A nanobody on a bacterial DNA-binding protein: a walk through the binding site, change by change

The target is a DNA-binding protein from Paracoccaceae, and the sequence shown may be one domain of it: MLLNLDEVLDHFAVQSVEGLRHDDLRKRLHVNSSTISLLLRTGIIASKRVRGPRTRYPQSRVSPQELDRFLARYLPLGLMAHALGTQAKHVAARLDKAEVWPIRLPEHCSKIYLHEEAAPIIAI
The binder is a nanobody, a single-domain antibody fragment of 120 residues, and it starts as: QVQLQESGGGLVQAGGSLRLSCAASGSTSSIIYMGWYRQAPGKEREFVAGITNVGQTYYADSVKGRFTISRDNDTVYLQMNSLKPEDTAVYYCAAEDGFLSWRSTDFSYWGQGTQVTVSS

Co-folded model of the target and the binder:
Amino acid sequence: MLLNLDEVLDHFAVQSVEGLRHDDLRKRLHVNSSTISLLLRTGIIASKRVRGPRTRYPQSRVSPQELDRFLARYLPLGLMAHALGTQAKHVAARLDKAEVWPIRLPEHCSKIYLHEEAAPIIAI
Amino acid sequence: QVQLQESGGGLVQAGGSLRLSCAASGSTSSIIYMGWYRQAPGKEREFVAGITNVGQTYYADSVKGRFTISRDNDTVYLQMNSLKPEDTAVYYCAAEDGFLSWRSTDFSYWGQGTQVTVSS
């Protein structure tokens, strides 16, 4: 049974009324917290600052449309592995065999690929 | 649209230093990444150093410890110390509104290049 990315993207869009929080992004994208922080700080995933119900400090929120825009350009390794029901090492090996490499992120960040390069190889 | 203008290239003896500059103008608020690439005659263009709009830096192994990339607003600098003859190349500035793969040079914006020549 294979999930396609369109079904995954539709699922995210339906569930987000107030916008996705940092932890929501981490879980949905299957990347570590340092990676989410970098993506938000650079503006690759656009966000707005809103006050949460439990804190007086503004916190980042990401619209489902902005997440869709991100996923149109980028595919995290962990998300691809989750969608395929397999381990990240197997997906990475398949991409490596096809000479598809991740984007330039710091070494402690999760691996993310360009959508147009990875998607044809993994047939999502 | 973004325009990139490099400067600071020239001829230098081995062991010397040069500082390259790349001034970006136009719609620069969308730029996430700026980097330096180089191309020697008969070789492919290769990554040298890069910097994000939040100050994270990246270096090719061949230049680590010798080159330093920095950014001041819309101008990116490459300080090149302990230069070697193999650093001889045309150096290009590039900019993008995102990240590219480790081997990609398909940037939206490129400068015209500045020649660096290191004599032995």
């Amino acid at each position: 049974m294979l999930l396609n990315l369109d079904e995954v993207l539709d699922h995210f869009a339906v569930q987000s009324v107030e916008g996705l929080r940092h932890d929501d992004l981490r879980k949905r994208l299957h990347v570590n917290s340092s990676t989410i922080s970098l993506l938000l700080r650079t503006g690759i995933i656009a966000s707005k600052r809103v006050r949460g119900p439990r804190t007086r400090y503004p916190q980042s929120r990401v619209s489902p449309q902005e997440l869709d825009r991100f996923l149109a350009r980028y595919l995290p390794l962990g998300l691809m592995a989750h969608a395929l029901g397999t381990q990240a090492k197997h997906v990475a090996a398949r991409l490596d065999k096809a000479e598809v490499w991740p984007i330039r992120l710091p070494e402690h960040c999760s691996k993310i690929y360009l959508h147009e390069e990875a998607a044809p190889i993994i047939a999502i | 649209q973004v325009q990139l203008q490099e400067s600071g290239g020239g001829l230098v003896q081995a062991g010397g230093s040069l500082r390259l500059s790349c001034a970006a103008s136009g719609s620069t608020s969308s730029i996430i990444y700026m980097g330096w690439y180089r191309q020697a005659p008969g070789k492919e263009r290769e990554f040298v150093a890069g910097i994000t709009n939040v100050g994270q830096t990246y270096y090719a192994d061949s230049v680590k410890g010798r080159f330093t990339i920095s950014r001041d607003n819309d101008t990116v600098y490459l300080q090149m110390n302990s230069l070697k003859p193999e650093d001889t190349a045309v150096y290009y500035c590039a900019a993008e509104d995102g990240f590219l793969s480790w081997r990609s040079t398909d940037f939206s914006y490129w400068g015209q290049g500045t020649q660096v020549t290191v004599s032995s």

Both chains are numbered sequentially from their first residue, so the nanobody numbers do not follow an antibody scheme. Every structure and every change in binding described here is computed, not measured in a lab, and whether any of these designs really binds is unknown.

In the starting model, the nanobody sits over a site built from several parts of the target. R41, T42 and R73 lie in helices, Y74 is in a strand, and I44 and the run from E99 to P106 are in loops. The site mixes greasy surface (I44, W101, I103, L105) with positive charge (R73, R104).

The binder meets it mostly with CDR3. Its E96 and D97 form salt bridges with the target's R73, F99 rests on T42, I44, I103 and L105, and W102 and R103 reach R104, E99 and W101. From CDR1, I32 touches T42 and I44. From CDR2, N53 and V54 cover the T42 region, while Y58 lies against L105 and P106. This starting design is the first reference, and each variant is compared with the reference of the moment.

The first variant is W102F, in CDR3. Its effect on target engagement is predicted to be a large reduction relative to the reference. In the reference, W102 lies against the target's R104, and its backbone hydrogen-bonds to P102 and R104. With F102 the model offers no placement it trusts, so the new contacts cannot be read. F is also aromatic but smaller, so a likely reason is lost contact area over R104, though that alone may not account for so big a drop.

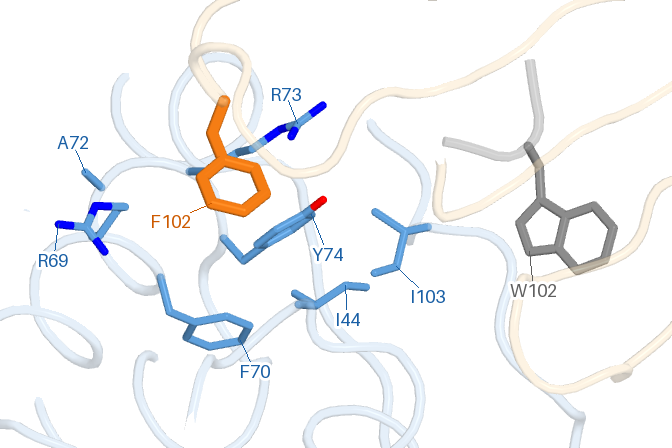
W102F laid onto the reference's pose, with the old side chain in gray, the new one in orange and target residues including R73, Y74 and I103 in blue. Only one of the repeated predictions is pictured each time, with dashes for its possible hydrogen bonds; the text follows the consensus of the predictions, so the two can differ.

The next variant is Y33E/N53Q/S101I/R103N, spread over all three CDRs. In silico, its affinity declines sharply relative to the reference. Before the changes, Y33 only grazes the target's R104, the N53 side chain hydrogen-bonds to the backbone of T42, S101 sits against W101, and the R103 side chain reaches the backbone of E99 while also covering W101. Afterwards the model has no dependable pose. Replacing R103 with the neutral, shorter N probably weakens the hold near E99, but four changes arrive together and none can be singled out.

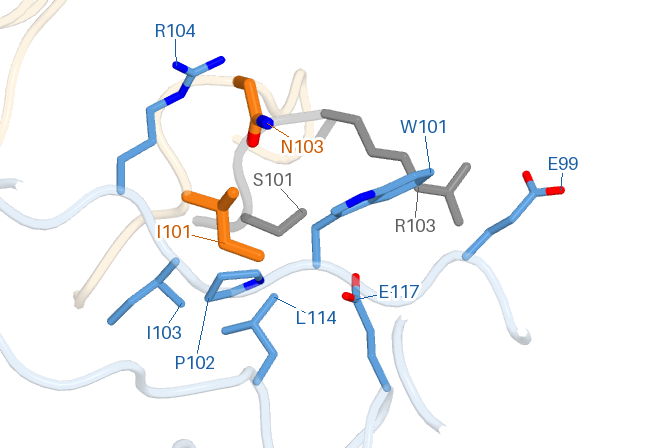
S101I and R103N from this variant laid onto the reference's pose, near the target's E99, W101, R104 and E117.

Y33E/D97Y/G98A/F99W comes next, with three of its four changes side by side in CDR3. Its predicted affinity class is badly compromised. The reference has D97 in a salt bridge with the target's R73, G98 close by with little contact, and F99 on the greasy patch around I44 and I103. The variant's own binding mode is not resolved with confidence. D97Y removes a negative charge that faces R73, which plausibly hurts, but the share of each change remains unknown.

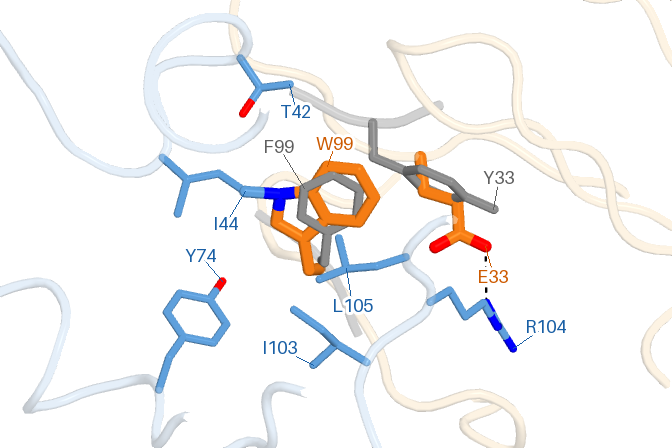
F99W and Y33E from this variant, near the target's T42, I44, Y74, I103, R104 and L105.

L100I swaps one greasy CDR3 side chain for another of the same size but different shape. The predicted effect on target engagement is nil, or close to it: the variant is comparable to the reference and is not carried forward. L100 meets the target through a backbone-to-backbone hydrogen bond with R104, and I100 keeps it. The model also shows R103 forming a salt bridge with the target's E99. The likely reason for the small effect is that the main contact here does not depend on the side chain.

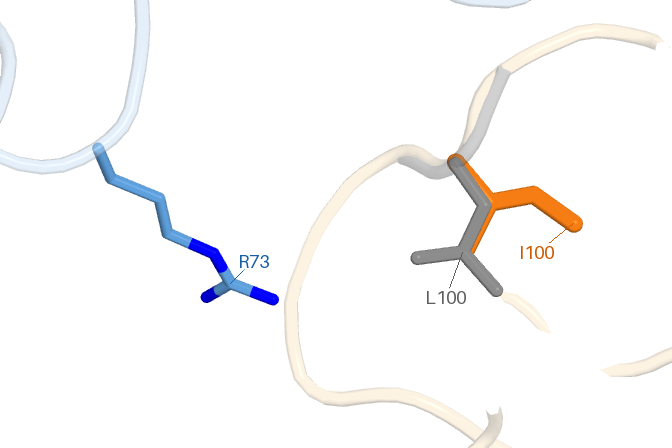
L100I in CDR3, with the target's R73.

L100M tests the same position with a longer, more flexible side chain. In silico, its affinity is on par with the reference, which again stays in place. The backbone hydrogen bond to the target's R104 survives. Elsewhere Y58 gains a hydrogen bond to the backbone of R104, while I32 loses its contact with I44. The conserved backbone bond fits the flat result, as it does for I100.

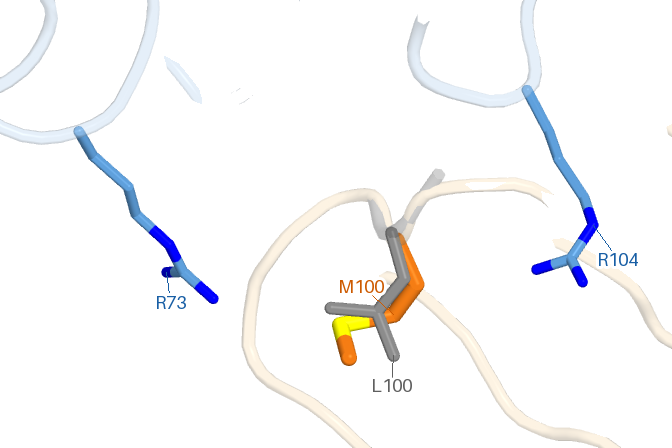
L100M in CDR3, with the target's R73 and R104.

F99Q places a polar amide at the centre of CDR3. The predicted affinity class is severely compromised. F99 covers T42, I44, I103 and L105 on the target, and its backbone hydrogen-bonds to Y74. For Q99 the model finds no arrangement worth trusting. Q is polar where the neighbours are largely greasy, so burying it there probably costs more than it returns.

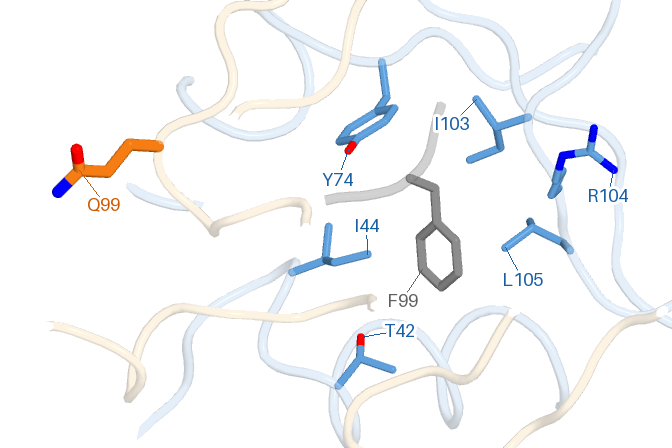
F99Q laid onto the reference's pose, near the target's T42, I44, Y74, I103, R104 and L105.

S101Y puts a large aromatic ring where a small side chain had been. Its effect on target engagement is predicted to be a steep reduction relative to the reference. S101 lies close against the target's W101. Aromatic rings often pair well, yet the Y101 variant has no reliable pose. Size is the probable obstacle, since Y needs far more room than S.

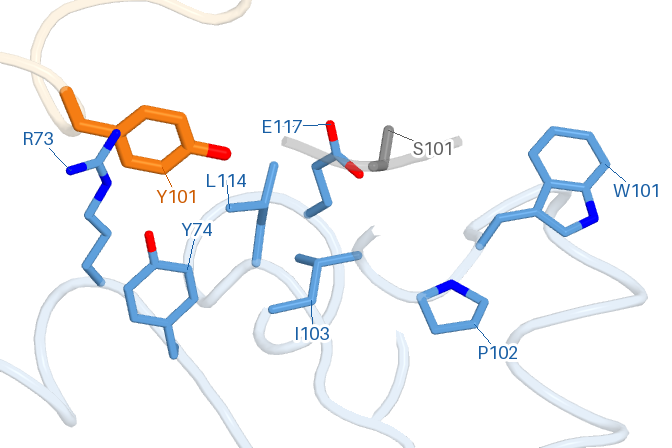
S101Y laid onto the reference's pose, near the target's W101, P102, I103, L114 and E117.

I32D brings a negative charge into CDR1. In silico, the variant's affinity falls far below that of the reference. I32 rests on the target's T42 and I44, and once D replaces it the predicted complex is too uncertain to interpret. A charged side chain gains little from a greasy partner such as I44 and gives up water to sit beside it, which is the likely cost.

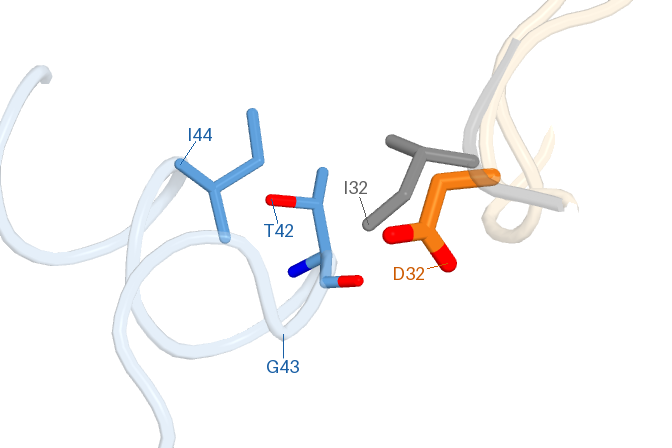
I32D laid onto the reference's pose, near the target's T42, G43 and I44.

S101D returns to position 101 with a side chain only modestly larger than S, but charged. The predicted affinity class is again heavily compromised. The contact at stake is the one with the target's W101, and the model does not settle on a credible replacement. Here charge is a likelier culprit than bulk, because D has no obvious positive partner among the contacts S101 makes.

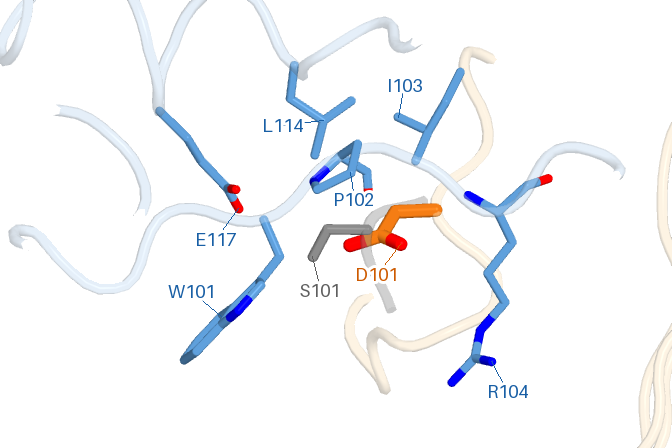
S101D laid onto the reference's pose, near the target's W101, P102, I103, R104, L114 and E117.

F99G removes the side chain at position 99 altogether. Its effect on target engagement is predicted to be a clear reduction relative to the reference, though a less severe one than for F99Q. Everything F99's ring does against T42, I44, I103 and L105 must go with it, and the resulting pose is not trustworthy. Lost greasy contact is the simplest explanation.

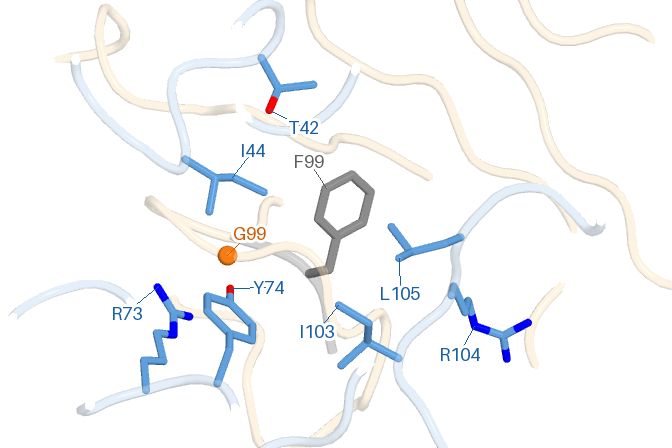
F99G laid onto the reference's pose, near the target's T42, I44, Y74, I103 and L105.

I32Q/N53S/Y58L/F99W changes all three CDRs at once. In silico, its affinity declines plainly relative to the reference. The changes touch I32 on T42 and I44, the N53 side chain's hydrogen bond to the T42 backbone, Y58 on L105 and P106, and F99 on its greasy patch. No confident set of new contacts emerges. I32Q swaps a greasy side chain for a polar one beside I44, which may contribute, but the group cannot be taken apart.

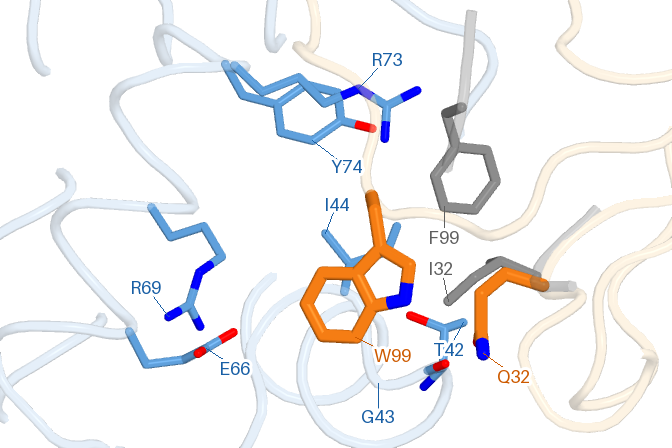
F99W and I32Q from this variant laid onto the reference's pose, near the target's T42, I44, R73 and Y74.

D97G takes away one of the two acids facing the target's R73. The predicted affinity class is strongly compromised. In the reference, D97 and E96 both form salt bridges with R73. G97 has no side chain to do so, and the model loses its grip on the pose. Loss of the charge pairing is the natural inference, and E96 alone does not seem to make up for it.

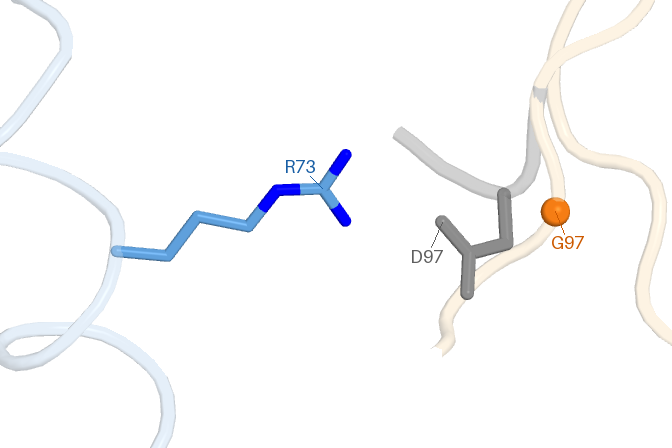
D97G laid onto the reference's pose, with the target's R73.

Y33F/V54I/Y58F/E96D makes four conservative changes. Its effect on target engagement is predicted to be a large improvement over the reference, so all four are carried forward and this variant becomes the new reference. F33 still only grazes the target's R104, I54 still covers R41 and T42, and D96 keeps the salt bridge with R73. F58 holds L105 and P106 and now also touches R104. Nearby, Q56 and F99 both reach L38, a helix residue not contacted before. Extra greasy contact may explain part of the gain, but the four changes are never separated.

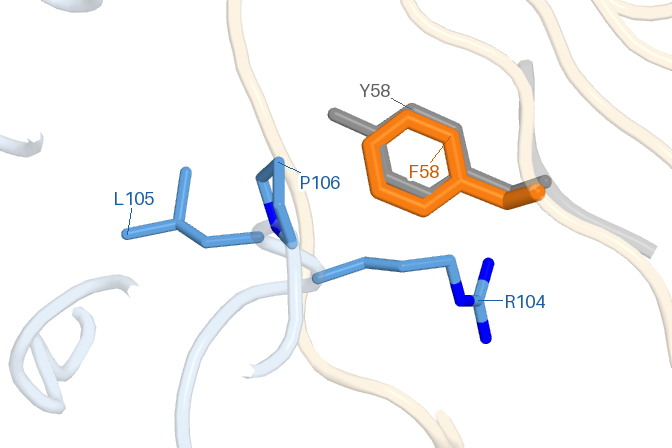
Y58F from this variant, near the target's R104, L105 and P106.

L100G, tried on the new reference, strips position 100 to bare backbone. In silico, its affinity is on par with the reference, which stays as it is. The backbone-to-backbone hydrogen bond with the target's R104 persists. I54 gains contact with L38, and R103 gains a hydrogen bond to the backbone of E99 and a salt bridge with E117, a helix residue. As with I100 and M100, the preserved backbone bond is the likely reason so little changes.

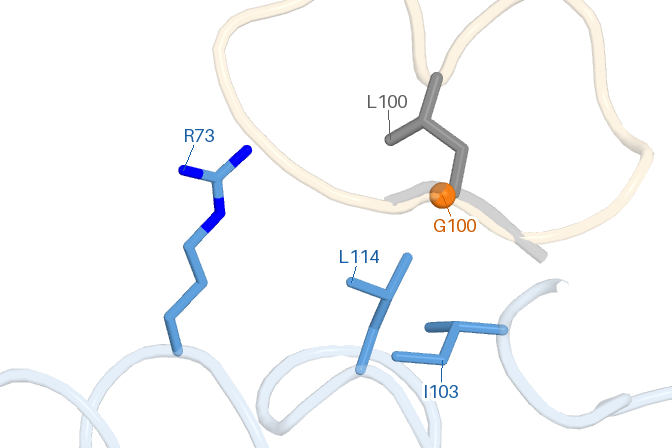
L100G in CDR3, near the target's R73, I103 and L114.

F99L replaces the aromatic ring with a smaller, branched greasy side chain. The predicted affinity class is improved, a plain gain rather than a huge one, and F99L joins the four earlier changes in the new reference. L99 keeps I44 and I103 and the backbone hydrogen bond to Y74, but gives up L38, T42 and L105. Meanwhile F33 now lies against R104, Q56 touches P106, and the L100 backbone gains another hydrogen bond to R104. The contacts at position 99 itself do not explain the gain; a smaller side chain may let its neighbours settle better.

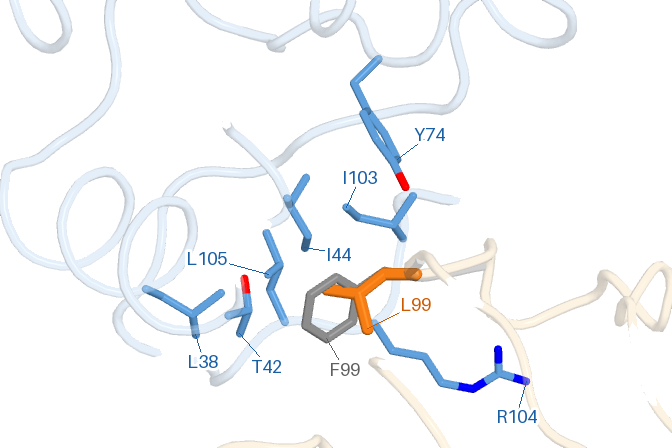
F99L in CDR3, near the target's L38, T42, I44, Y74, I103, R104 and L105.

S101T adds a single methyl group to S. Its effect on target engagement is predicted to be a clear reduction relative to the reference. In the current reference, the S101 backbone hydrogen-bonds to the target's R104. T101 loses this and only skims W101, P102, I103 and E117. Contacts with R104 from F33, Y37 and the extra L100 backbone bond vanish too. Even slight added bulk seems to disturb this spot.

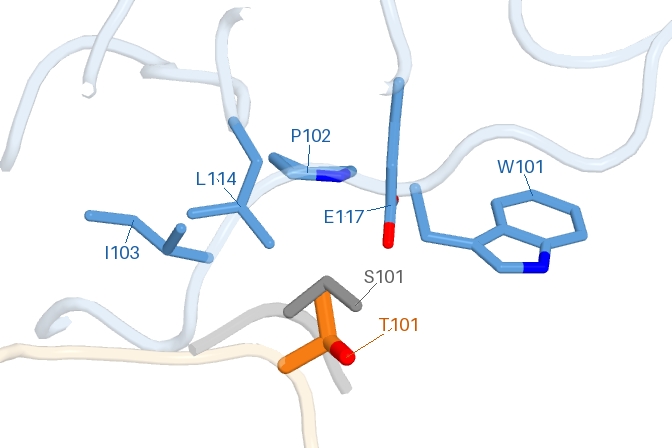
S101T in CDR3, near the target's W101, P102, I103, L114 and E117.

I32F/Q56M/D96E/R103I again changes all three CDRs, and D96E restores the acid of the starting design. In silico, the variant's affinity drops far below the reference. There, I32 touches I44, Q56 covers L38 and P106, D96 pairs with R73, and R103 forms a salt bridge with E99 while lying on W101. The new pose is too uncertain to compare. R103I certainly removes the charge that pairs with E99, a plausible loss, but the blame cannot be divided among the four.

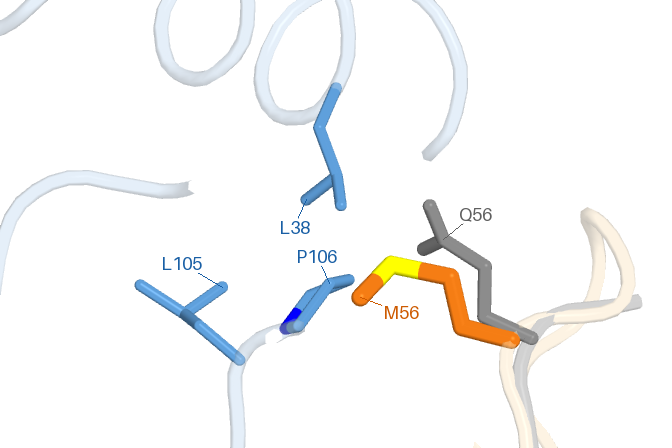
Q56M from this variant laid onto the reference's pose, near the target's L38, L105 and P106.

The design that stands at the end carries Y33F/V54I/Y58F/E96D and F99L: QVQLQESGGGLVQAGGSLRLSCAASGSTSSIIFMGWYRQAPGKEREFVAGITNIGQTFYADSVKGRFTISRDNDTVYLQMNSLKPEDTAVYYCAADDGLLSWRSTDFSYWGQGTQVTVSS

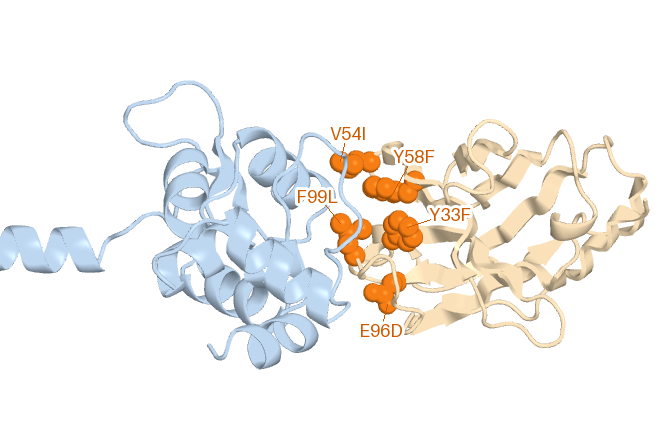
The whole final complex, with the target in pale blue, the binder in pale orange and the side chains that differ from the start as orange spheres.

It is predicted to bind far better than the starting design, with moderate confidence in the modelled interface.

What do the predictions favor against this target? First, negative charge toward R73. D97 matters by itself, since D97G falls sharply. An acid also suits position 96, where both E and D form the salt bridge, but their relative merit is never isolated.

Second, a greasy side chain of moderate size at 99, over I44 and I103. L is favored over F in the improved design, while Q and G both lose ground when tried in the starting one. W appears there only in groups that decline, so its own effect is open. I32 also calls for a greasy side chain beside I44: D is poorly tolerated, while Q and F are tried only alongside other changes.

Third, a small, uncharged residue at 101. T, Y and D each do worse than S when tried alone, which argues against both bulk and charge in this tight spot. Next to it, W102 is worth keeping, as even F is predicted to cost a great deal. Position 100 is forgiving: I, M and G all perform about as well as L, presumably because its backbone makes the lasting contact with R104.

Other lessons are softer. F33, I54 and F58 arrive together with D96 in a much improved variant, which suggests that greasy side chains suit the surface around R41, T42 and R104 to P106, without showing which one matters most. N53, with its side-chain hydrogen bond to T42, and R103, with its charge near E99, look worth preserving, but they are replaced only in groups that fail. The safest course the predictions support is to keep the acids facing R73, keep 99 greasy and 101 small, and avoid placing polar or charged side chains against I44.